# Tuning a minibinder against ribonuclease P protein subunit p14

The target is ribonuclease P protein subunit p14, from an amniote: MPAPSATYERVVYKNPSEHHYMKVCLEFQEHSTGLTAAQFKQLLVLALKDLFGEVGAALPLDVLTYEEKSLSAILRIGSSGLAKLWSSLTLLGSYKGKKCAFRVIQVSPFLLALSGNSRELVLD

The starting design is a minibinder of 65 residues: GPSEREFQRQLFEFPARMEALYESEGSSLYSEREEELKRERRRAIREHRREEARRRLREARRRSQ

This is the structural model for those sequences.
């Protein structure tokens, strides 16, 4: 089996950042499913809680942007919680009885690295 | 210990492997193979948590004696 990405391991060990940023989208098998921003955040917390209990649910997690139309978001998590967050999202299979899955598009300790178009990632 | 280091490695390794599977196979988001791998990984994580809880309880009992 191939080893984990050397880029991730080097960044984590050599230049530890306080936070990591994750660009994700959520896909439902049924096209008509929509979520409010609050429901989207609730789903993230429930995914963490399902695998890691109250430790997972208590991880500091911010939804920096959310686009309801595409069910996509930029997340911020403390770097020590990244593996738990990433695993929880990858392993999620349903929400309220509807099949779904997250696509983790990009992960970086640097917010601006998540896009080729910096205007879309500018946050205030 | 060594089992905790392996668990942490697997927390990073599995998501990367799943993303590579999506990229290489062009598989549907909900393939039966993918769902089976997810179920196996969920069990492994939950078993690890149970083992850690038992270990901590044994350590607490030894210290109270």
């Amino acid at each position: 089996m191939p080893a984990p990405s050397a880029t991730y391991e080097r960044v984590v060990y050599k230049n530890p950042s306080e936070h990591h940023y994750m660009k994700v989208c959520l896909e439902f098998q049924e096209h008509s499913t929509g979520l409010t921003a609050a429901q989207f955040k609730q789903l993230l917390v429930l995914a963490l809680k399902d695998l890691f209990g109250e430790v997972g649910a208590a991880l500091p997690l911010d939804v920096l942007t959310y686009e309801e139309k595409s069910l996509s978001a930029i997340l911020r998590i403390g770097s020590s919680g990244l593996a738990k967050l990433w695993s929880s999202l990858t392993l999620l299979g349903s929400y309220k009885g509807k099949k779904c899955a997250f696509r983790v598009i990009q992960v970086s300790p640097f917010l601006l690295a998540l896009s080729g178009n910096s205007r879309e990632l500018v946050l205030d | 210990g060594p089992s905790e280091r392996e668990f942490q490695r697997q927390l990073f390794e599995f998501p990367a492997r799943m993303e590579a599977l999506y990229e290489s196979e062009g598989s549907s988001l909900y393939s039966e193979r993918e769902e089976e791998l997810k179920r196996e990984r969920r069990r492994a994580i939950r078993e690890h948590r149970r083992e850690e809880a038992r270990r901590r309880l044994r350590e607490a009992r030894r210290r109270s004696q």

The site spans two kinds of surface. The target's helices present Leu51, Phe52, Ala83, Trp86, Thr90 and Leu91, a largely hydrophobic patch bordered by Asp50. Next to it, strands and loops present Glu27 to Gln29 and Lys99 to Gln106, mixing charged side chains with accessible backbone. The binder meets these surfaces with two helices and a connecting loop.

Every structure and outcome here is computed rather than measured. Each round makes one swap in the current lead, the best design so far, and is judged against it.

## Round 1: glutamate 19 to lysine

Glu19, on the binder's first helix, forms a salt bridge with target Arg103 and a hydrogen bond to the backbone of target Val104. How does a swap to lysine change affinity?

Result: It probably lowers it, according to the prediction, so the starting design stays.

The variant cannot be placed reliably on the target. The swap puts a positive charge near an arginine, and in this sequence nothing seems to make up for the lost salt bridge.

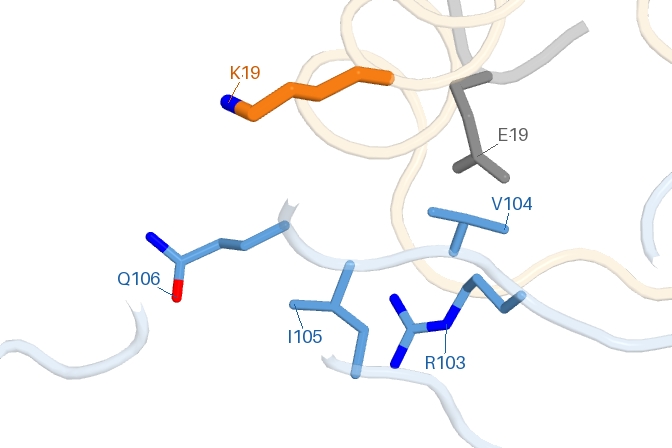
Glutamate 19 to lysine, with the old side chain in gray, the new one in orange, and target Arg103, Val104, Ile105 and Gln106 in blue. Throughout, dashed lines are the polar contacts of just the one model drawn; the discussion ignores those that don't recur across predictions.

## Round 2: glutamate 34 to tyrosine

Glu34, on the binder's second helix, has no lasting contact with the target. Is a swap to tyrosine bad news for binding?

Result: No, good news: predicted binding rises, and Tyr34 is carried forward.

The tyrosine makes no consistent contact either, so the contacts do not explain the gain.

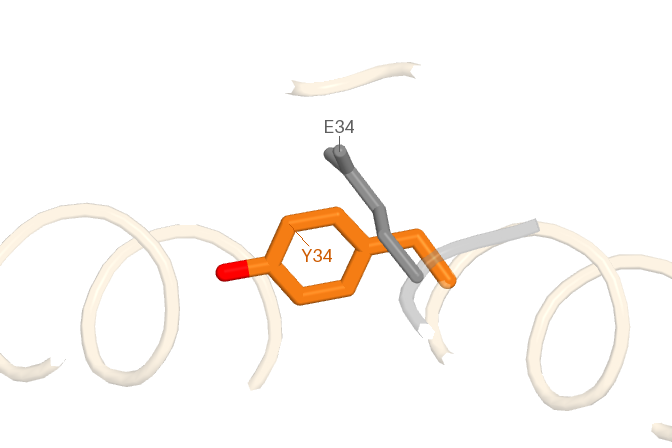
Glutamate 34 to tyrosine, with no target residue near enough to draw.

## Round 3: phenylalanine 14 to lysine

Phe14, on the binder's first helix, rests against target Thr90 and Leu91. Does lysine leave binding unchanged?

Result: No, predicted binding goes down sharply, and the swap is dropped.

No dependable bound arrangement emerges. A charged, flexible chain is probably a poor substitute for a ring covering a nonpolar surface.

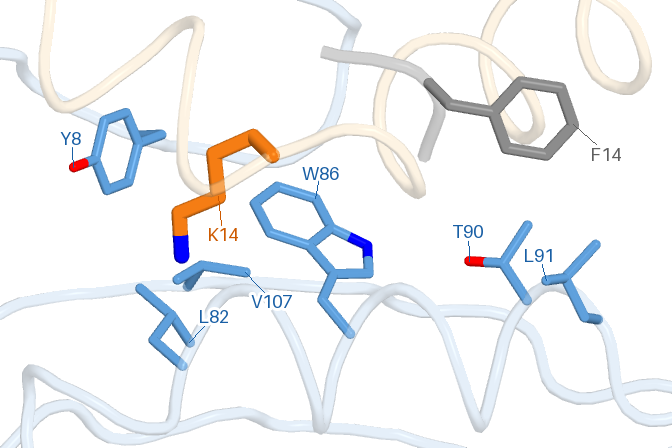
Phenylalanine 14 to lysine, with the variant laid onto the earlier design's pose and target residues including Trp86, Thr90 and Leu91.

## Round 4: tyrosine 30 to phenylalanine

Tyr30, in the binder's loop, hydrogen-bonds to the backbone of target Glu27 and Gln29 and lies against Gln29, Lys99, Cys100 and Ala101. After a swap to phenylalanine, how well does the binder bind?

Result: Probably better than before, the prediction says. Phe30 joins Tyr34 in the current lead.

The hydrogen bonds go, but the ring keeps its packing partners and adds target Phe28. Binder Glu19 also settles against target Arg103. This spot may reward nonpolar fit more than a hydroxyl, which must shed water to form its bonds.

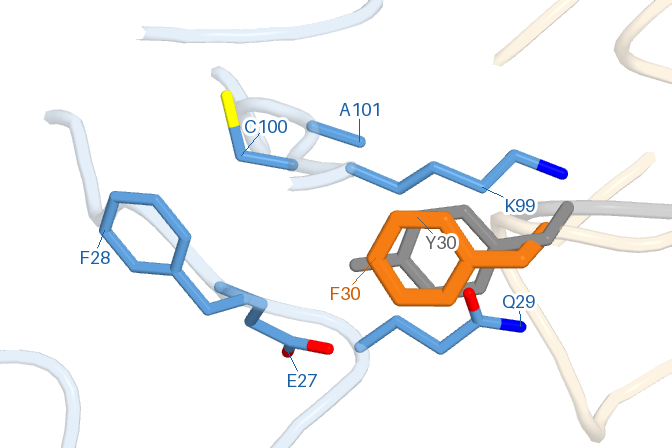
Tyrosine 30 to phenylalanine, beside target Glu27 to Gln29 and Lys99 to Ala101.

## Round 5: phenylalanine 12 to tyrosine

Phe12, on the binder's first helix, touches target Leu82, Ala83 and Trp86. What's the verdict on tyrosine?

Result: Unfavorable, with weaker predicted binding. Phe12 stays.

Tyrosine meets the same residues, while binder Glu19 loses its packing with target Arg103 and its bond to Val104. The likely cost is a hydroxyl left without a partner in hydrophobic surroundings.

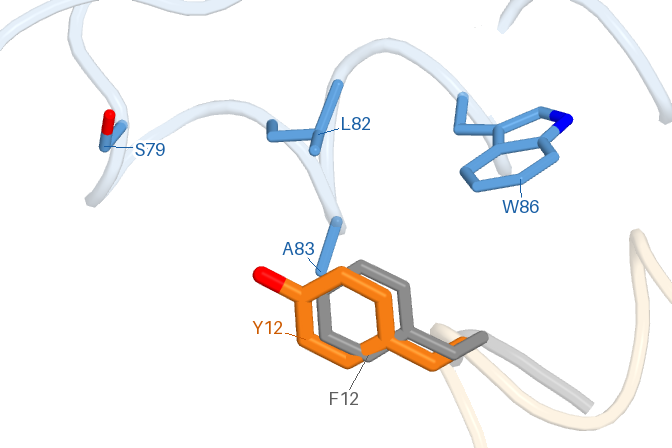
Phenylalanine 12 to tyrosine, with target Ser79, Leu82, Ala83 and Trp86.

## Round 6: arginine 42 to asparagine

Arg42, on the binder's second helix, lies along target Leu51 and Leu91 and hydrogen-bonds to the Leu91 backbone. Would the asparagine variant be a stronger or a weaker candidate?

Result: Much weaker, it seems from the prediction, so Arg42 is kept.

The binder's position on the target becomes uncertain. Asparagine is probably too short to cover the leucines and reach the backbone as arginine does.

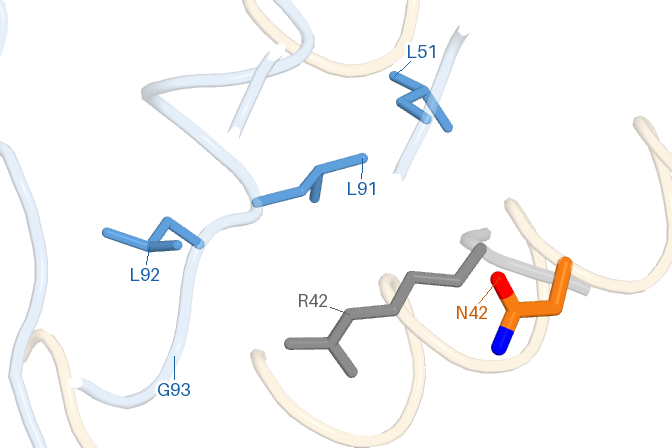
Arginine 42 to asparagine, with target Leu51, Leu91, Leu92 and Gly93.

## Round 7: lysine 38 to arginine

Lys38, on the binder's second helix, leans on target Leu91. How does arginine change affinity?

Result: It is predicted to lower it, and Lys38 remains.

Arginine still touches Leu91, and binder Glu35 gains a salt bridge with target Lys99. However, binder Pro15 loses target Thr90, and binder Glu19 loosens as in round 5. The broader tip may nudge the first helix, even though the charge is the same.

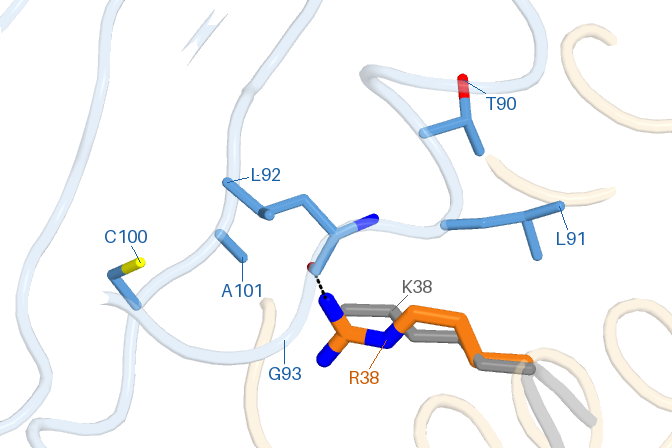
Lysine 38 to arginine, with target Thr90 to Gly93, Cys100 and Ala101.

## Round 8: phenylalanine 30 to isoleucine

The binder loop's Phe30 nestles among target Phe28, Gln29, Lys99, Cys100 and Ala101. Is isoleucine bad news for binding?

Result: No, it's neutral news: predicted binding is about the same. The current lead keeps Phe30.

Isoleucine trades target Ala101 for Glu27. Binder Tyr22 and Ser28 gain hydrogen bonds to target Arg103 and Glu27, respectively, while binder Glu19 and Leu29 lose some contact. A hydrophobic side chain apparently serves here without being aromatic.

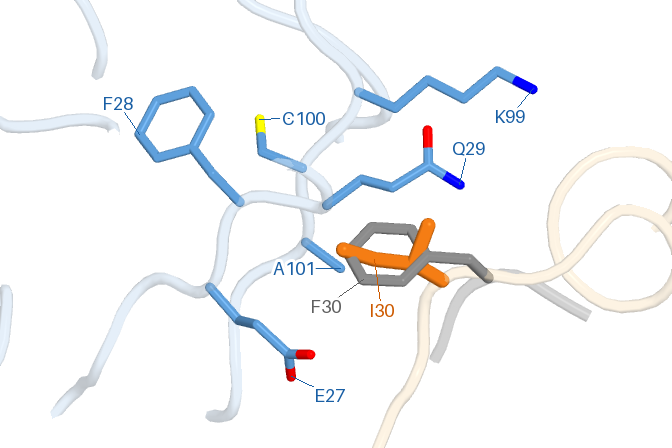
Phenylalanine 30 to isoleucine, beside target Glu27 to Gln29 and Lys99 to Ala101.

## Round 9: leucine 11 to glutamate

Leu11, on the binder's first helix, sits against target Ala83, and its backbone hydrogen-bonds to target Ser87. Does glutamate leave binding unchanged?

Result: No, computed binding falls a long way, so Leu11 stays.

Glutamate still reaches Ala83, but the Ser87 bond disappears, and binder Pro15 and Glu19 lose contacts too. Partly burying a negative charge probably disturbs how the helix sits.

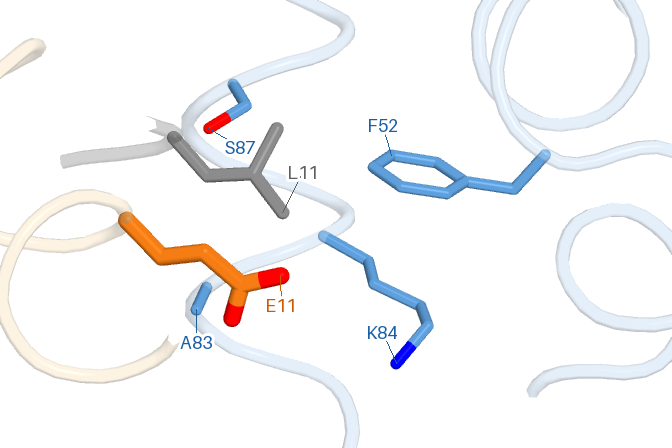
Leucine 11 to glutamate, with target Phe52, Ala83, Lys84 and Ser87.

## Round 10: glutamate 23 to methionine

Glu23, on the binder's first helix, pairs with target Arg103 in the starting design but has no stable partner in the current lead. With methionine there, how well does the binder bind?

Result: Probably less well than before, by the prediction. Glu23 is retained.

Methionine only grazes Arg103, and binder Pro15 and Glu19 again lose contacts. A negative charge near that arginine may help even without a fixed salt bridge.

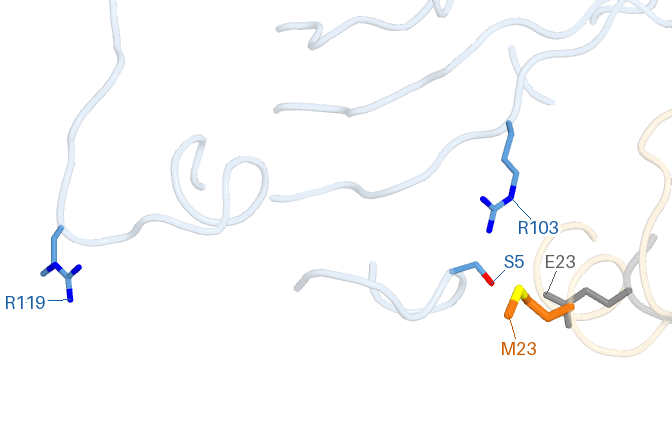
Glutamate 23 to methionine, with target Ser5, Arg103 and Arg119.

## Round 11: phenylalanine 14 to tyrosine

Binder Phe14 covers target Thr90 and Leu91, and tyrosine adds a hydroxyl to its ring. What's the verdict?

Result: Strongly unfavorable, with far weaker predicted binding. The swap is discarded.

Tyr14 holds no lasting contact, and the neighboring binder residues Pro15 and Glu19 lose some of theirs. Together with round 3, this suggests that the position tolerates polar groups poorly, even on a ring.

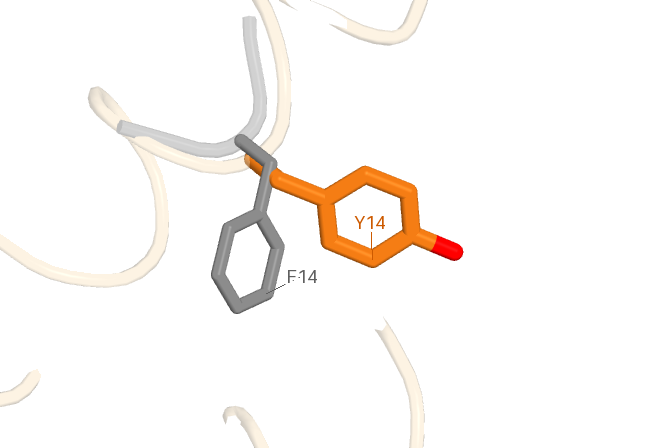
Phenylalanine 14 to tyrosine, with the old binder laid onto the new pose and no target residue near enough to draw.

## Round 12: glutamine 65 to asparagine

Gln65 ends the binder chain and has no regular contact with the target. Would the asparagine variant be a stronger or a weaker candidate?

Result: Neither; it is predicted to be about equivalent, and Gln65 stays.

Asparagine finds no partner either. Binder Glu19 loses its packing with target Arg103 even here, so that loss alone is a weak explanation for other outcomes.

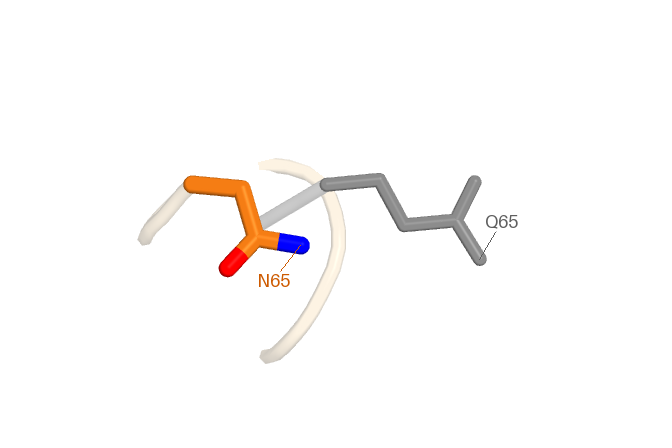
Glutamine 65 to asparagine, with the old binder laid onto the new pose and no target residue within drawing range.

## Round 13: phenylalanine 30 to arginine

Binder Phe30 lies against target Phe28, Gln29 and Lys99 to Ala101. How does arginine change affinity?

Result: It is expected to lower it greatly, so Phe30 remains.

The variant has no convincing placement. Since phenylalanine and isoleucine both serve here, the likely trouble is a positive charge in a spot suited to nonpolar packing, close to target Lys99.

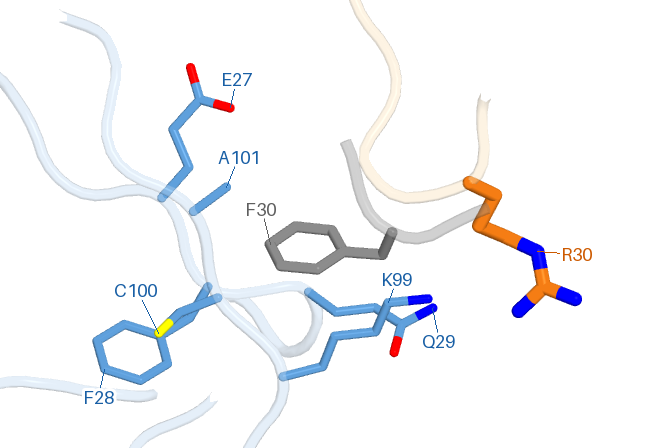
Phenylalanine 30 to arginine, beside target Glu27 to Gln29 and Lys99 to Ala101.

## Round 14: glutamine 8 to alanine

Gln8, on the binder's first helix, just brushes target Ala83. Is alanine bad news for binding?

Result: Yes, predicted binding suffers, and Gln8 is kept.

Alanine makes no sustained contact, and binder Glu19 and Leu29 stop packing against target Arg103. These small changes do not clearly explain the drop.

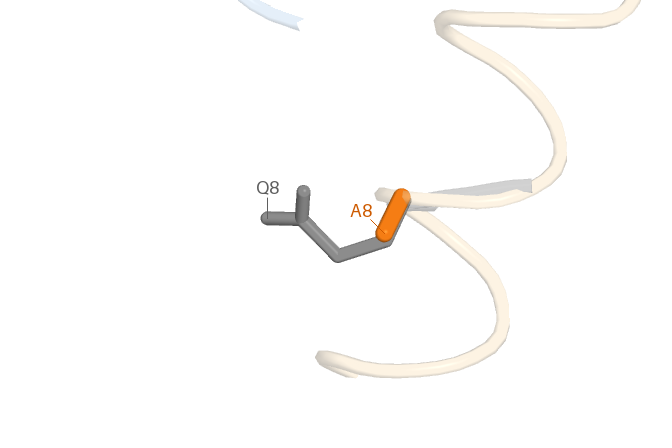
Glutamine 8 to alanine, with the old binder laid onto the new pose and no target residue close enough to show.

## Round 15: phenylalanine 14 to lysine

Binder Phe14 still rests on target Thr90 and Leu91, but the current lead has gained Phe30 since round 3. Does lysine leave binding unchanged in this setting?

Result: No, predicted binding again goes down steeply. Phe14 stays.

Lys14 does not hold on to the target. Binder Leu11 loses its bond to target Ser87, and binder Glu19 its salt bridge and packing with target Arg103. The need for a nonpolar side chain here looks consistent.

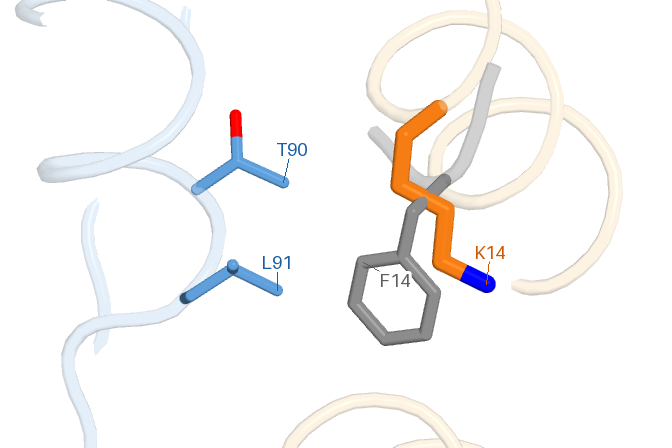
Phenylalanine 14 to lysine, with target Thr90 and Leu91.

## Round 16: isoleucine 45 to tryptophan

Ile45, on the binder's second helix, presses against target Leu51 and Phe52. After a swap to tryptophan, how well does the binder bind?

Result: Less well than before, the prediction suggests, so Ile45 remains.

Tryptophan keeps both partners and adds a hydrogen bond to the Leu51 backbone, so its contacts do not account for the decline. Its bulk may simply fit less comfortably.

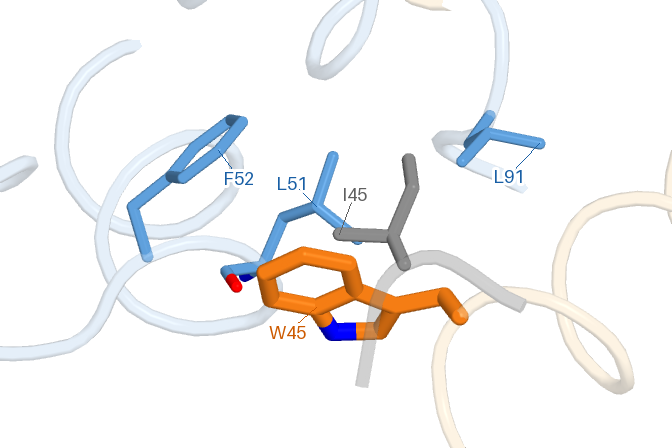
Isoleucine 45 to tryptophan, with target Leu51, Phe52 and Leu91.

## Round 17: arginine 41 to glutamine

Arg41, on the binder's second helix, flanks target Leu91. What's the verdict on glutamine?

Result: Unfavorable, with weaker computed binding. Arg41 is retained.

Glutamine still meets Leu91, but binder Phe14 loses target Thr90 and Leu91, and binder Leu11 its bond to target Ser87. The longer arginine may help keep the first helix seated.

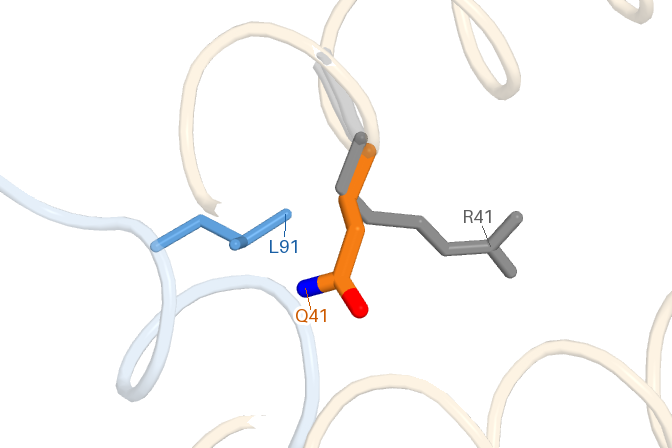
Arginine 41 to glutamine, with target Leu91.

## Round 18: glutamate 19 to lysine

Binder Glu19 lies against target Arg103, forms a salt bridge with it and hydrogen-bonds to the backbone of target Val104. Unlike in round 1, the binder carries Tyr34 and Phe30. Would the lysine variant be a stronger or a weaker candidate?

Result: Stronger, it seems from the prediction, and it becomes the current lead.

Lys19 runs along target Val104 and Ile105 and hydrogen-bonds to the Ile105 backbone. Binder Tyr22 now bonds to the Val104 backbone, while binder Pro15 and Ala16 gain target Ser87 and Trp86, respectively. These contacts probably outweigh the lost salt bridge. The reversal from round 1 suggests that the earlier swaps matter, though neither can be singled out.

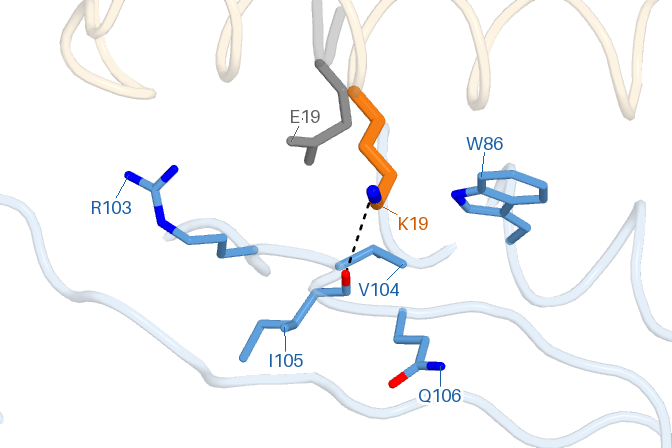
Glutamate 19 to lysine, with target Trp86 and Arg103 to Gln106.

## The design with Lys19, Phe30 and Tyr34

The best design overall is: GPSEREFQRQLFEFPARMKALYESEGSSLFSERYEELKRERRRAIREHRREEARRRLREARRRSQ

It combines glutamate 34 to tyrosine, tyrosine 30 to phenylalanine and glutamate 19 to lysine. It is predicted to bind far better than the starting design, and its interface is modeled with confidence.

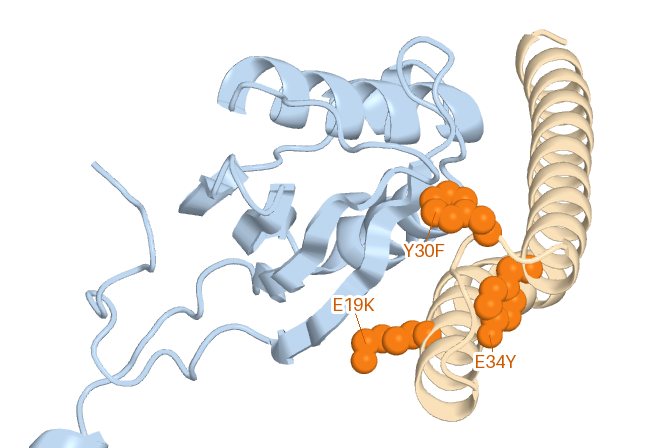
The whole final complex, with the target in pale blue, the binder in pale orange and the side chains that differ from the start as orange spheres.

## What this target wants from a binder

The predictions favor nonpolar side chains against the target's helices. Binder Leu11, Phe12 and Phe14 cover target Ala83, Trp86 and Leu91, with binder Pro15 and Met18 alongside. On the second helix, they favor Lys38, Arg41 and especially Arg42, whose long chains surround target Leu91, and a compact Ile45 against target Leu51 and Phe52.

Toward the target's strands, they favor phenylalanine or isoleucine at binder position 30. Lysine at 19 can reach the strand backbone, but is favored only in the design that already has Phe30 and Tyr34. Binder Tyr34, Gln8 and Glu23 are preferred to the alternatives tried despite little direct contact.

The predictions argue against charge at binder positions 11, 14 and 30, ring hydroxyls at 12, 14 and 30, shorter side chains at 41 and 42, and extra bulk at 38 and 45.